User: What surface of the target does this nanobody cover? The target is coenzyme PQQ synthesis protein D (PqqD) from Sphingomonadaceae.

Target sequence: MIVRKQGDWLTASVGDEVLMMSADHGTYVGLNAVGARIWTLLDEIDDREDLCARLCEEFTVTPEVCAREVTMFLDALAAQGAIISEPSGGRSP

Starting nanobody: QLQLVESGGGLVQAGGSMRLSCAASRNIAYYEVGWHRQAPGKQRELVAKILLFMTIFADSVKGRFTISRDNTKNTVYLQMNSLKVEDTAVYYCAADDKYIGQVYWGQGTQVTVSS

Predicted starting complex, target first:
């Protein structure tokens, strides 16, 4: 599963947290330290499984917990129009 | 079966503050929990939602409302500041168990903002 940022989001860092706003989507999103880290990692990592592997290393959580919580987080971002998910088989060499 | 009970609603003057509580009958730490509202003649709309890593707010309440969770009390709070007449609605708590795909709703609590 390939995950990429999308949309015109105005973001601001407040400590280790992130605030996000888009006029196009009519919502205001707050990310805590973990959510903000995931958001930053999406600039480097576009594979959901690779993202989970990196987070398991950084936060010392089990793969099961990581996959569940990251999936819920990414699904919520997608529902806000902040990311798009595509099957990894769509990637061209 | 999960039960949700809202409290804290009532009458308040514009510019005032109010805190709503949503008490759950059991642990809701893994749920997506949110507040929705329905004004007379309007459709129910999302106000705020809290997840483990993020919060989401409708643009209409930006900067005025905050949402928090106390898992030791199985309770989610909506802090409403700088209230406006257009915030008048019945406010409903909803908890979404994404693991089993079931959504639970409270009975609603009336918030009335007078000018």
């Amino acid at each position: 599963m390939i995950v990429r940022k999308q949309g015109d989001w105005l973001t601001a860092s407040v400590g280790d947290e992130v605030l996000m706003m888009s006029a196009d989507h009519g919502t205001y999103v707050g990310l805590n330290a973990v959510g903000a880290r995931i958001w930053t990692l999406l600039d480097e990592i576009d594979d959901r499984e690779d993202l989970c592997a990196r987070l398991c290393e950084e936060f010392t959580v089990t793969p099961e917990v990581c996959a569940r919580e990251v999936t819920m987080f990414l699904d919520a971002l997608a529902a806000q129009g902040a990311i798009i998910s595509e099957p990894s088989g769509g990637r061209s060499p | 079966q999960l039960q949700l009970v809202e409290s804290g609603g009532g009458l308040v003057q514009a510019g005032g503050s109010m805190r709503l509580s949503c008490a759950a009958s059991r642990n809701i730490a893994y749920y997506e929990v949110g507040w929705h509202r329905q004004a007379p003649g309007k459709q129910r709309e999302l106000v705020a939602k809290i997840l483990l890593f993020m919060t989401i707010f409708a643009d209409s309440v930006k900067g005025r409302f905050t949402i928090s969770r106390d898992n030791t009390k199985n309770t989610v709070y909506l802090q409403m500041n700088s209230l406006k007449v257009e915030d008048t609605a019945v406010y409903y708590c909803a908890a979404d168990d994404k693991y089993i795909g079931q959504v639970y709703w409270g009975q609603g609590t009336q918030v009335t903002v007078s000018s």

Expert: It covers a strand of PqqD and the helices beside it. The nanobody's CDR2 pairs backbone to backbone with the target stretch from G26 to N32, and its side chains reach helical target residues including V34, E69, F73 and Q80. Numbering runs sequentially along each chain, without an antibody scheme. All structures and binding outcomes here are computed predictions, not measurements.

User: The starting nanobody is our first template, the design to beat. How does I56T look for binding?

Expert: Poor; predicted binding deteriorates sharply. The binder's I56 rests against target T27 and Q80, whereas the threonine variant has no reliable placement on the target. Threonine is also branched but is smaller and carries a hydroxyl, which suggests that polarity is unwelcome here.

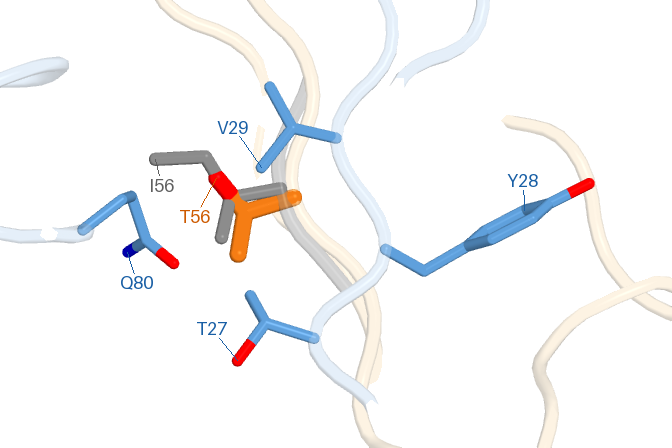
I56T beside target T27, Y28, V29 and Q80, with the old side chain gray, the new one orange and target residues blue. Here and below, any dashes link polar atoms that lie close in one sampled model; only those that persist from model to model count as bonds in the text.

User: What's the binding verdict on I56Y?

Expert: Unfavorable: much weaker predicted binding. The model cannot settle on a bound arrangement, so there are no new contacts to read. A tyrosine ring may be too bulky or too polar for isoleucine's place by target T27 and Q80.

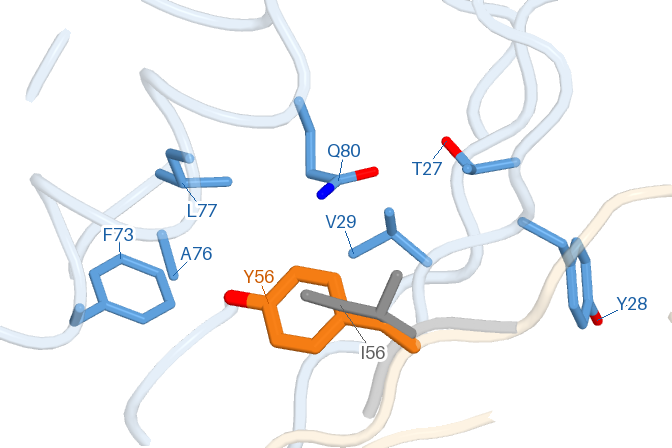
I56Y laid onto the template's pose, near target T27, V29, L77 and Q80.

User: In what direction, if any, would F53Y move binding?

Expert: Upward, in the prediction, and this variant becomes the template. Tyrosine keeps phenylalanine's backbone hydrogen bond with target N32 and its packing against V34, I38, E69 and F73. It adds contact with G35 and a hydrogen bond to E69, so the hydroxyl seems to suit an oily site with an acidic edge. Elsewhere, binder Y30 gains a hydrogen bond to target E69 and contact with M72, while binder L52 loses its backbone bond to N32.

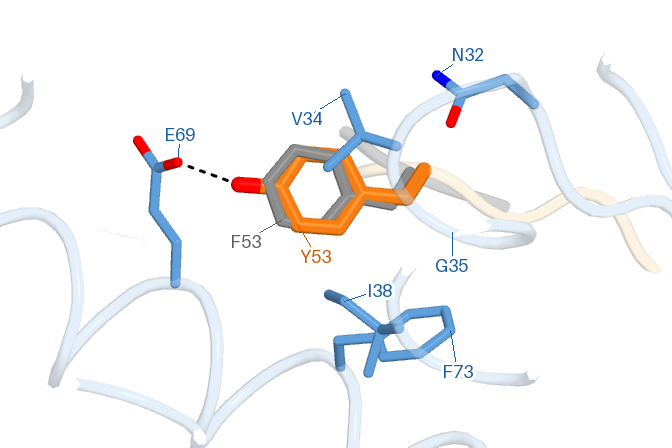
F53Y among target N32, V34, G35, I38, E69 and F73.

User: With Y53 carried forward, how does L52G look?

Expert: Poor; modelled binding falls steeply. The binder's L52 leans on target E69, while glycine only grazes N32. Binder Y53 picks up contact with N32, but that does not compensate. Removing the side chain probably costs packing and loosens the loop.

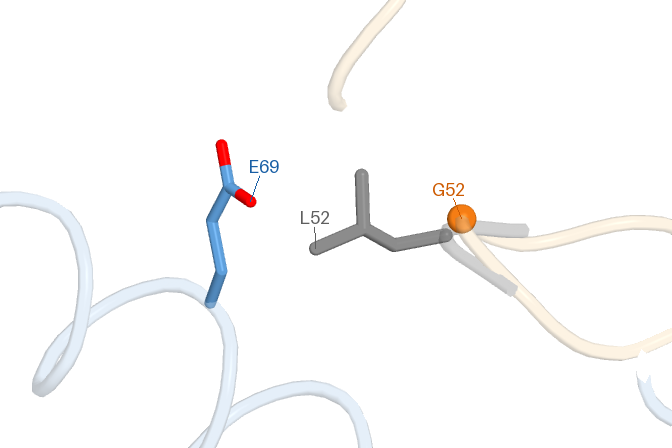
L52G next to target E69.

User: What's the verdict on L52A together with Y53F?

Expert: Unfavorable: weaker computed binding. A52 makes a backbone hydrogen bond to target N32 but lacks leucine's packing against E69. F53 gives up the bond to E69 and the contact with G35, and binder Y30 loses its E69 bond and M72 contact. This undoes the earlier tyrosine gain, so alanine's own share is uncertain.

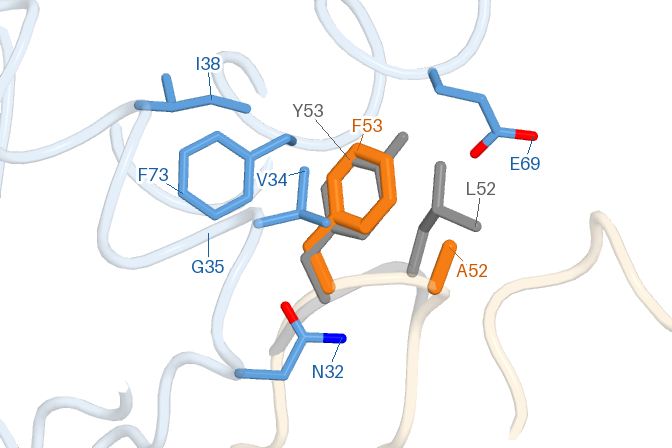
L52A and Y53F with target N32, V34, G35, I38, E69 and F73.

User: Which way, if any, would M54G move binding?

Expert: Far downward, by prediction. The template's M54 lies in a hydrophobic patch formed by target V29, L31, F73, A76 and L77. With glycine, no dependable complex emerges, plausibly because nothing fills that patch.

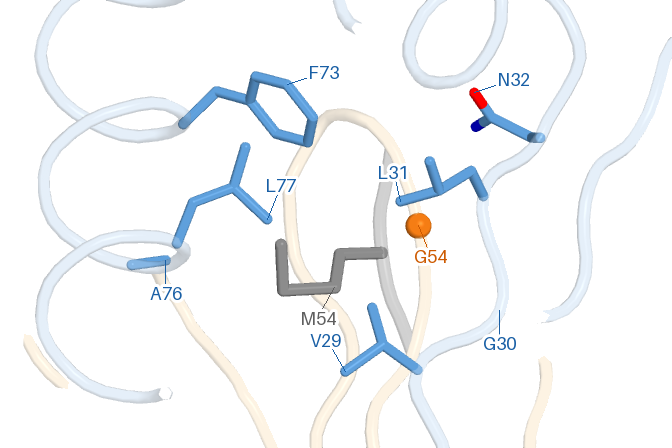
M54G facing target V29, L31, F73, A76 and L77.

User: How does Y53V look for binding?

Expert: Poor; a large loss is predicted, and the nanobody's position becomes uncertain. Valine is probably too short to span target V34, I38 and F73 as the ring does, and its side chain cannot hydrogen-bond to E69.

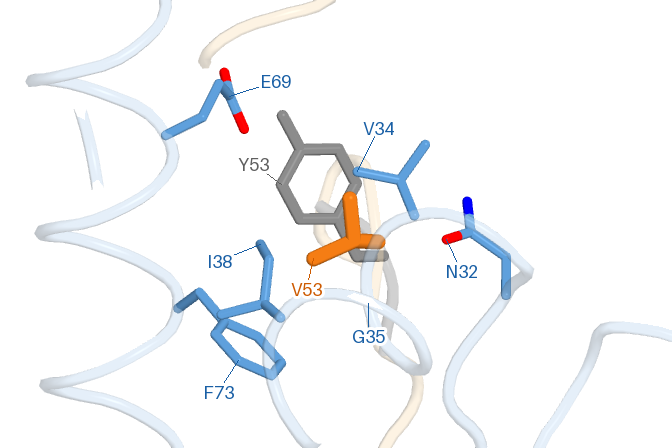
Y53V amid target V34, G35, I38, E69 and F73.

User: What's the binding verdict on M54N?

Expert: Unfavorable: far weaker expected binding, with no trustworthy bound structure. Methionine offers target L31, F73 and L77 a flexible, nonpolar chain. Asparagine's amide would likely shed water there without finding hydrogen-bond partners in return.

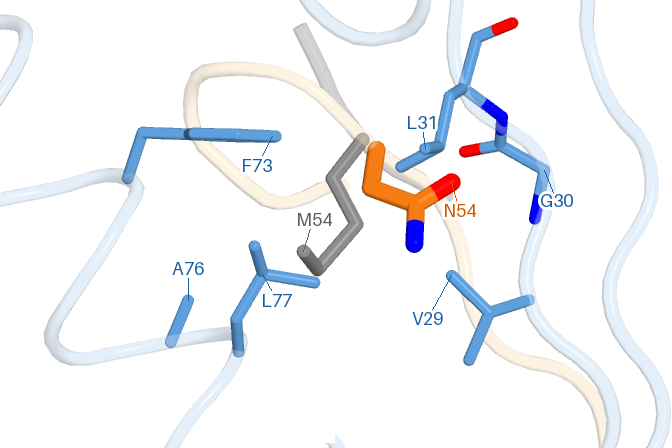
M54N laid onto the template's pose, by target V29, L31, F73, A76 and L77.

User: In what direction would Y53L move binding, if at all?

Expert: Downward in the model, though less drastically than valine. Leucine retains the backbone bond with target N32 and touches N32, V34 and F73, but no longer reaches G35, I38 or E69. Binder L52 regains its backbone bond to N32, while binder Y30 loses its bond to E69. Leucine appears to do only part of the ring's job.

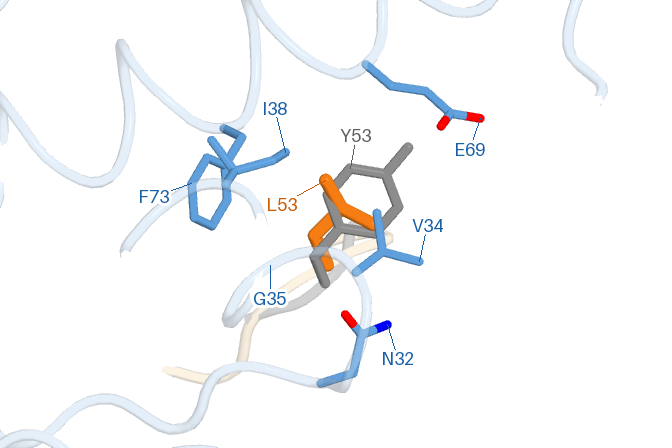
Y53L with target N32, V34, I38, E69 and F73.

User: How does L52H look?

Expert: Poor; predicted binding deteriorates. Histidine still lies against target E69 and adds a hydrogen bond to it, plus a backbone bond to N32. Binder Y53 gains contact with N32, while binder Y30 loses target M72. These contacts don't clearly explain the decline, and they show that extra hydrogen bonds need not mean a better design.

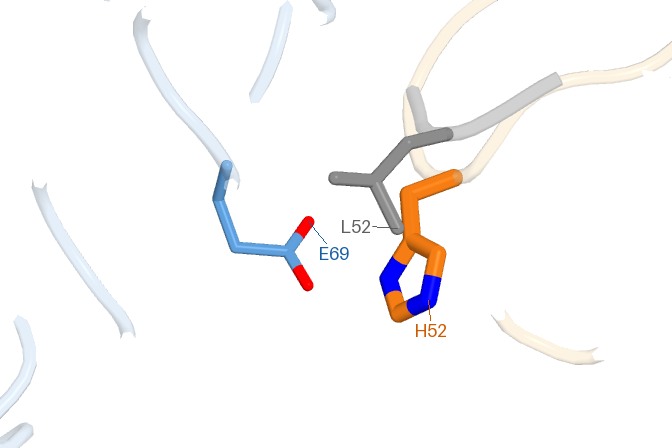
L52H beside target E69.

User: What's the verdict on the round combining M54H and A58N?

Expert: Unfavorable: much weaker modelled binding, and no convincing placement. In the template, M54 sits in the target's hydrophobic patch, while A58 only brushes target G26. A polar ring at 54 is the likelier culprit, given the asparagine result there, but this round does not separate the changes.

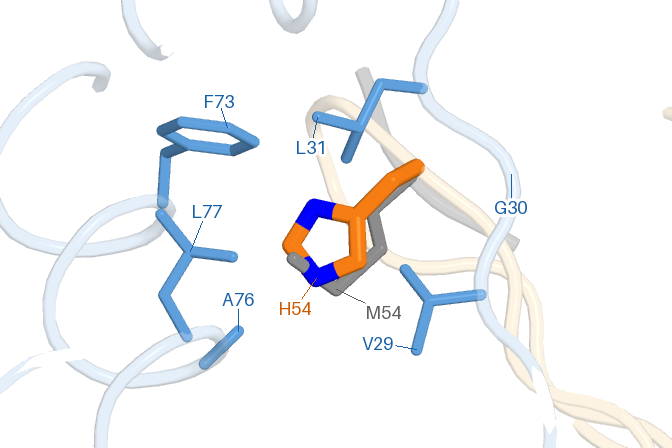
M54H laid onto the template's pose, near target V29, L31, F73, A76 and L77.

User: Which way, if any, would Y30F with F57Y move binding?

Expert: Downward, as computed. Binder Y30 lies against target R68, E69 and M72 and hydrogen-bonds to E69, whereas F30 keeps only M72. Y57 preserves phenylalanine's backbone pairing and packing with target Y28. That points toward the missing hydroxyl at 30, although neither change is tested alone.

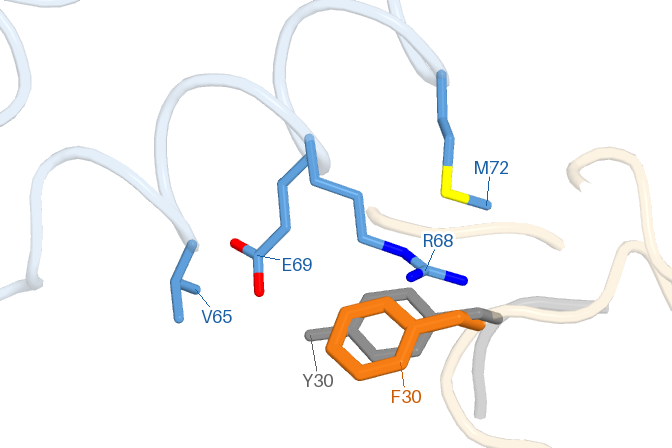
Y30F alongside target V65, R68, E69 and M72.

User: How does Y53V paired with F57K look?

Expert: Poor; expected binding drops heavily, leaving no well-defined complex. The pair removes the ring that meets target V34, I38 and F73 and the ring that meets target Y28. Y53V alone already brings a large loss, so this says little about lysine at 57.

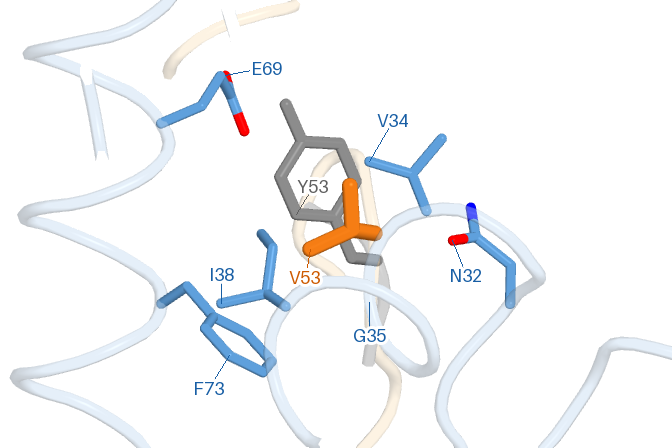
Y53V near target N32, V34, I38, E69 and F73.

User: What's the binding verdict on A58Y?

Expert: Indifferent: no real change in predicted binding, so the template keeps A58. Alanine skims target G26, while tyrosine settles against T27. Binder K62 gains a hydrogen bond to target Y28 and binder Y53 gains contact with N32, but binder F57 loses its packing against Y28. The gains and the loss may cancel.

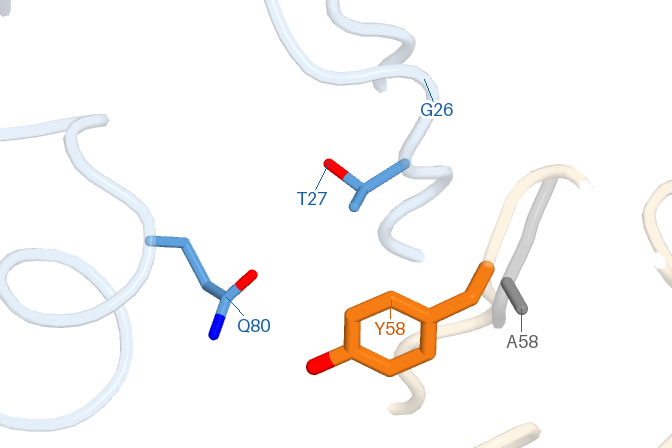
A58Y with target G26, T27 and Q80.

User: In what direction, if any, would I56V move binding?

Expert: Upward, by prediction, so V56 joins Y53 in the template. In the outgoing template I56 contacts only target Q80, while valine meets both T27 and Q80. Binder D59 also gains packing against T27 and a hydrogen bond to its backbone. The smaller side chain may let the strands sit closer. Threonine has nearly the same shape yet fares badly, which suggests that staying nonpolar matters too.

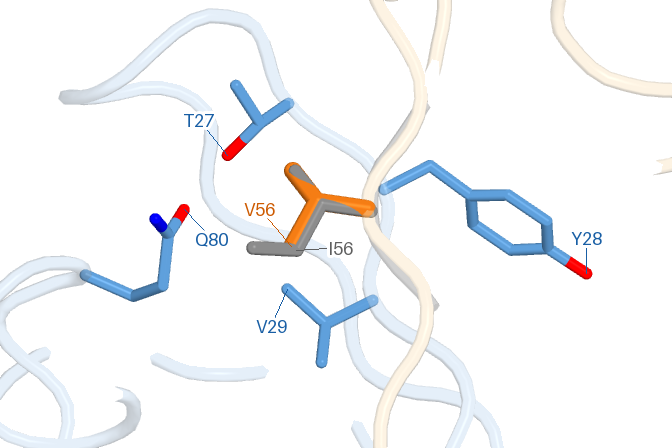
I56V beside target T27, Y28, V29 and Q80.

User: How does Y30N with V56D look for binding?

Expert: Poor; computed binding deteriorates greatly, and the nanobody cannot be placed with confidence. Asparagine probably cannot match tyrosine's reach across target R68, E69 and M72, and aspartate puts a charge where valine meets T27 and Q80. Either or both could be responsible.

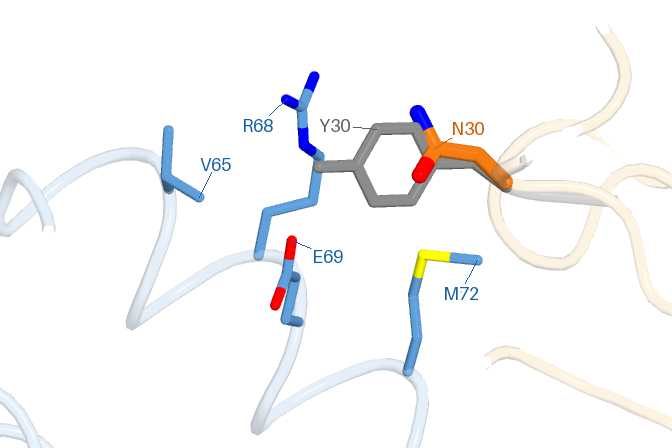
Y30N laid onto the template's pose, by target V65, R68, E69 and M72.

User: What's the verdict on A29E with M54I?

Expert: Favorable: stronger predicted binding, and both changes enter the template. I54 touches the same target residues as methionine: V29, L31, F73, A76 and L77. Binder A29 has no consistent contact, while E29 comes near the like charge of target E69, and binder D59 loses its contacts with T27. None of this explains the gain. The stiffer isoleucine might fill the patch with less loss of freedom, but neither change can be credited alone.

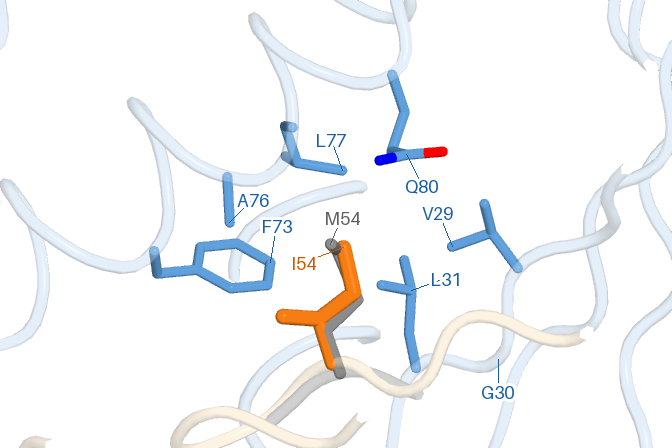
M54I facing target V29, L31, F73, A76 and L77.

User: Which design ranks highest overall?

Expert: The one carrying A29E, F53Y, M54I and I56V. Its predicted binding is far better than the starting nanobody's, and its interface is modelled with confidence.

Its sequence: QLQLVESGGGLVQAGGSMRLSCAASRNIEYYEVGWHRQAPGKQRELVAKILLYITVFADSVKGRFTISRDNTKNTVYLQMNSLKVEDTAVYYCAADDKYIGQVYWGQGTQVTVSS

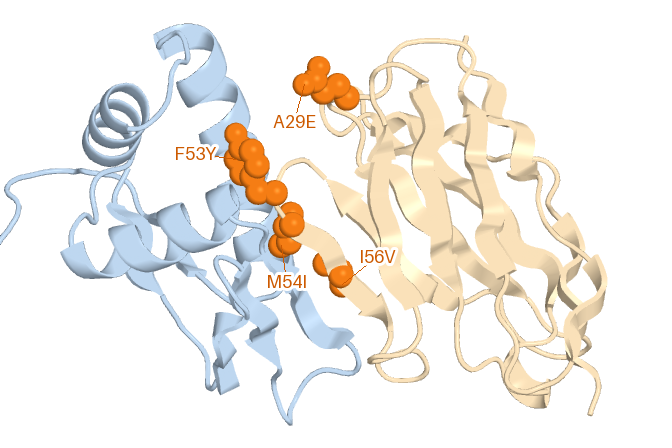
The whole final complex, with the target pale blue, the binder pale orange and side chains that differ from the start as orange spheres.

User: What does this target want from a binder?

Expert: The predictions favor a backbone that pairs along the target's strand and its flanking loops, with binder Y53, T55, F57 and D59 bonded to target N32, G30, Y28 and G26, respectively.

Among the binder's side chains, they favor tyrosine at 53, covering target V34, I38 and F73 while hydrogen-bonding to E69. Position 54 calls for a sizeable hydrophobe, isoleucine or methionine, in the patch around target L31, F73 and L77. Position 56 suits a compact nonpolar residue, with valine ahead of isoleucine. Leucine at 52 and, less certainly, tyrosine at 30 support this core against target E69 and M72, while 58 accepts tyrosine without benefit.

The predictions argue against glycine at 52 or 54, histidine at 52, shorter aliphatic residues at 53, polar residues at 54, and polar or bulky ones at 56. They favor adding a hydrogen bond where the surrounding hydrophobic packing stays intact.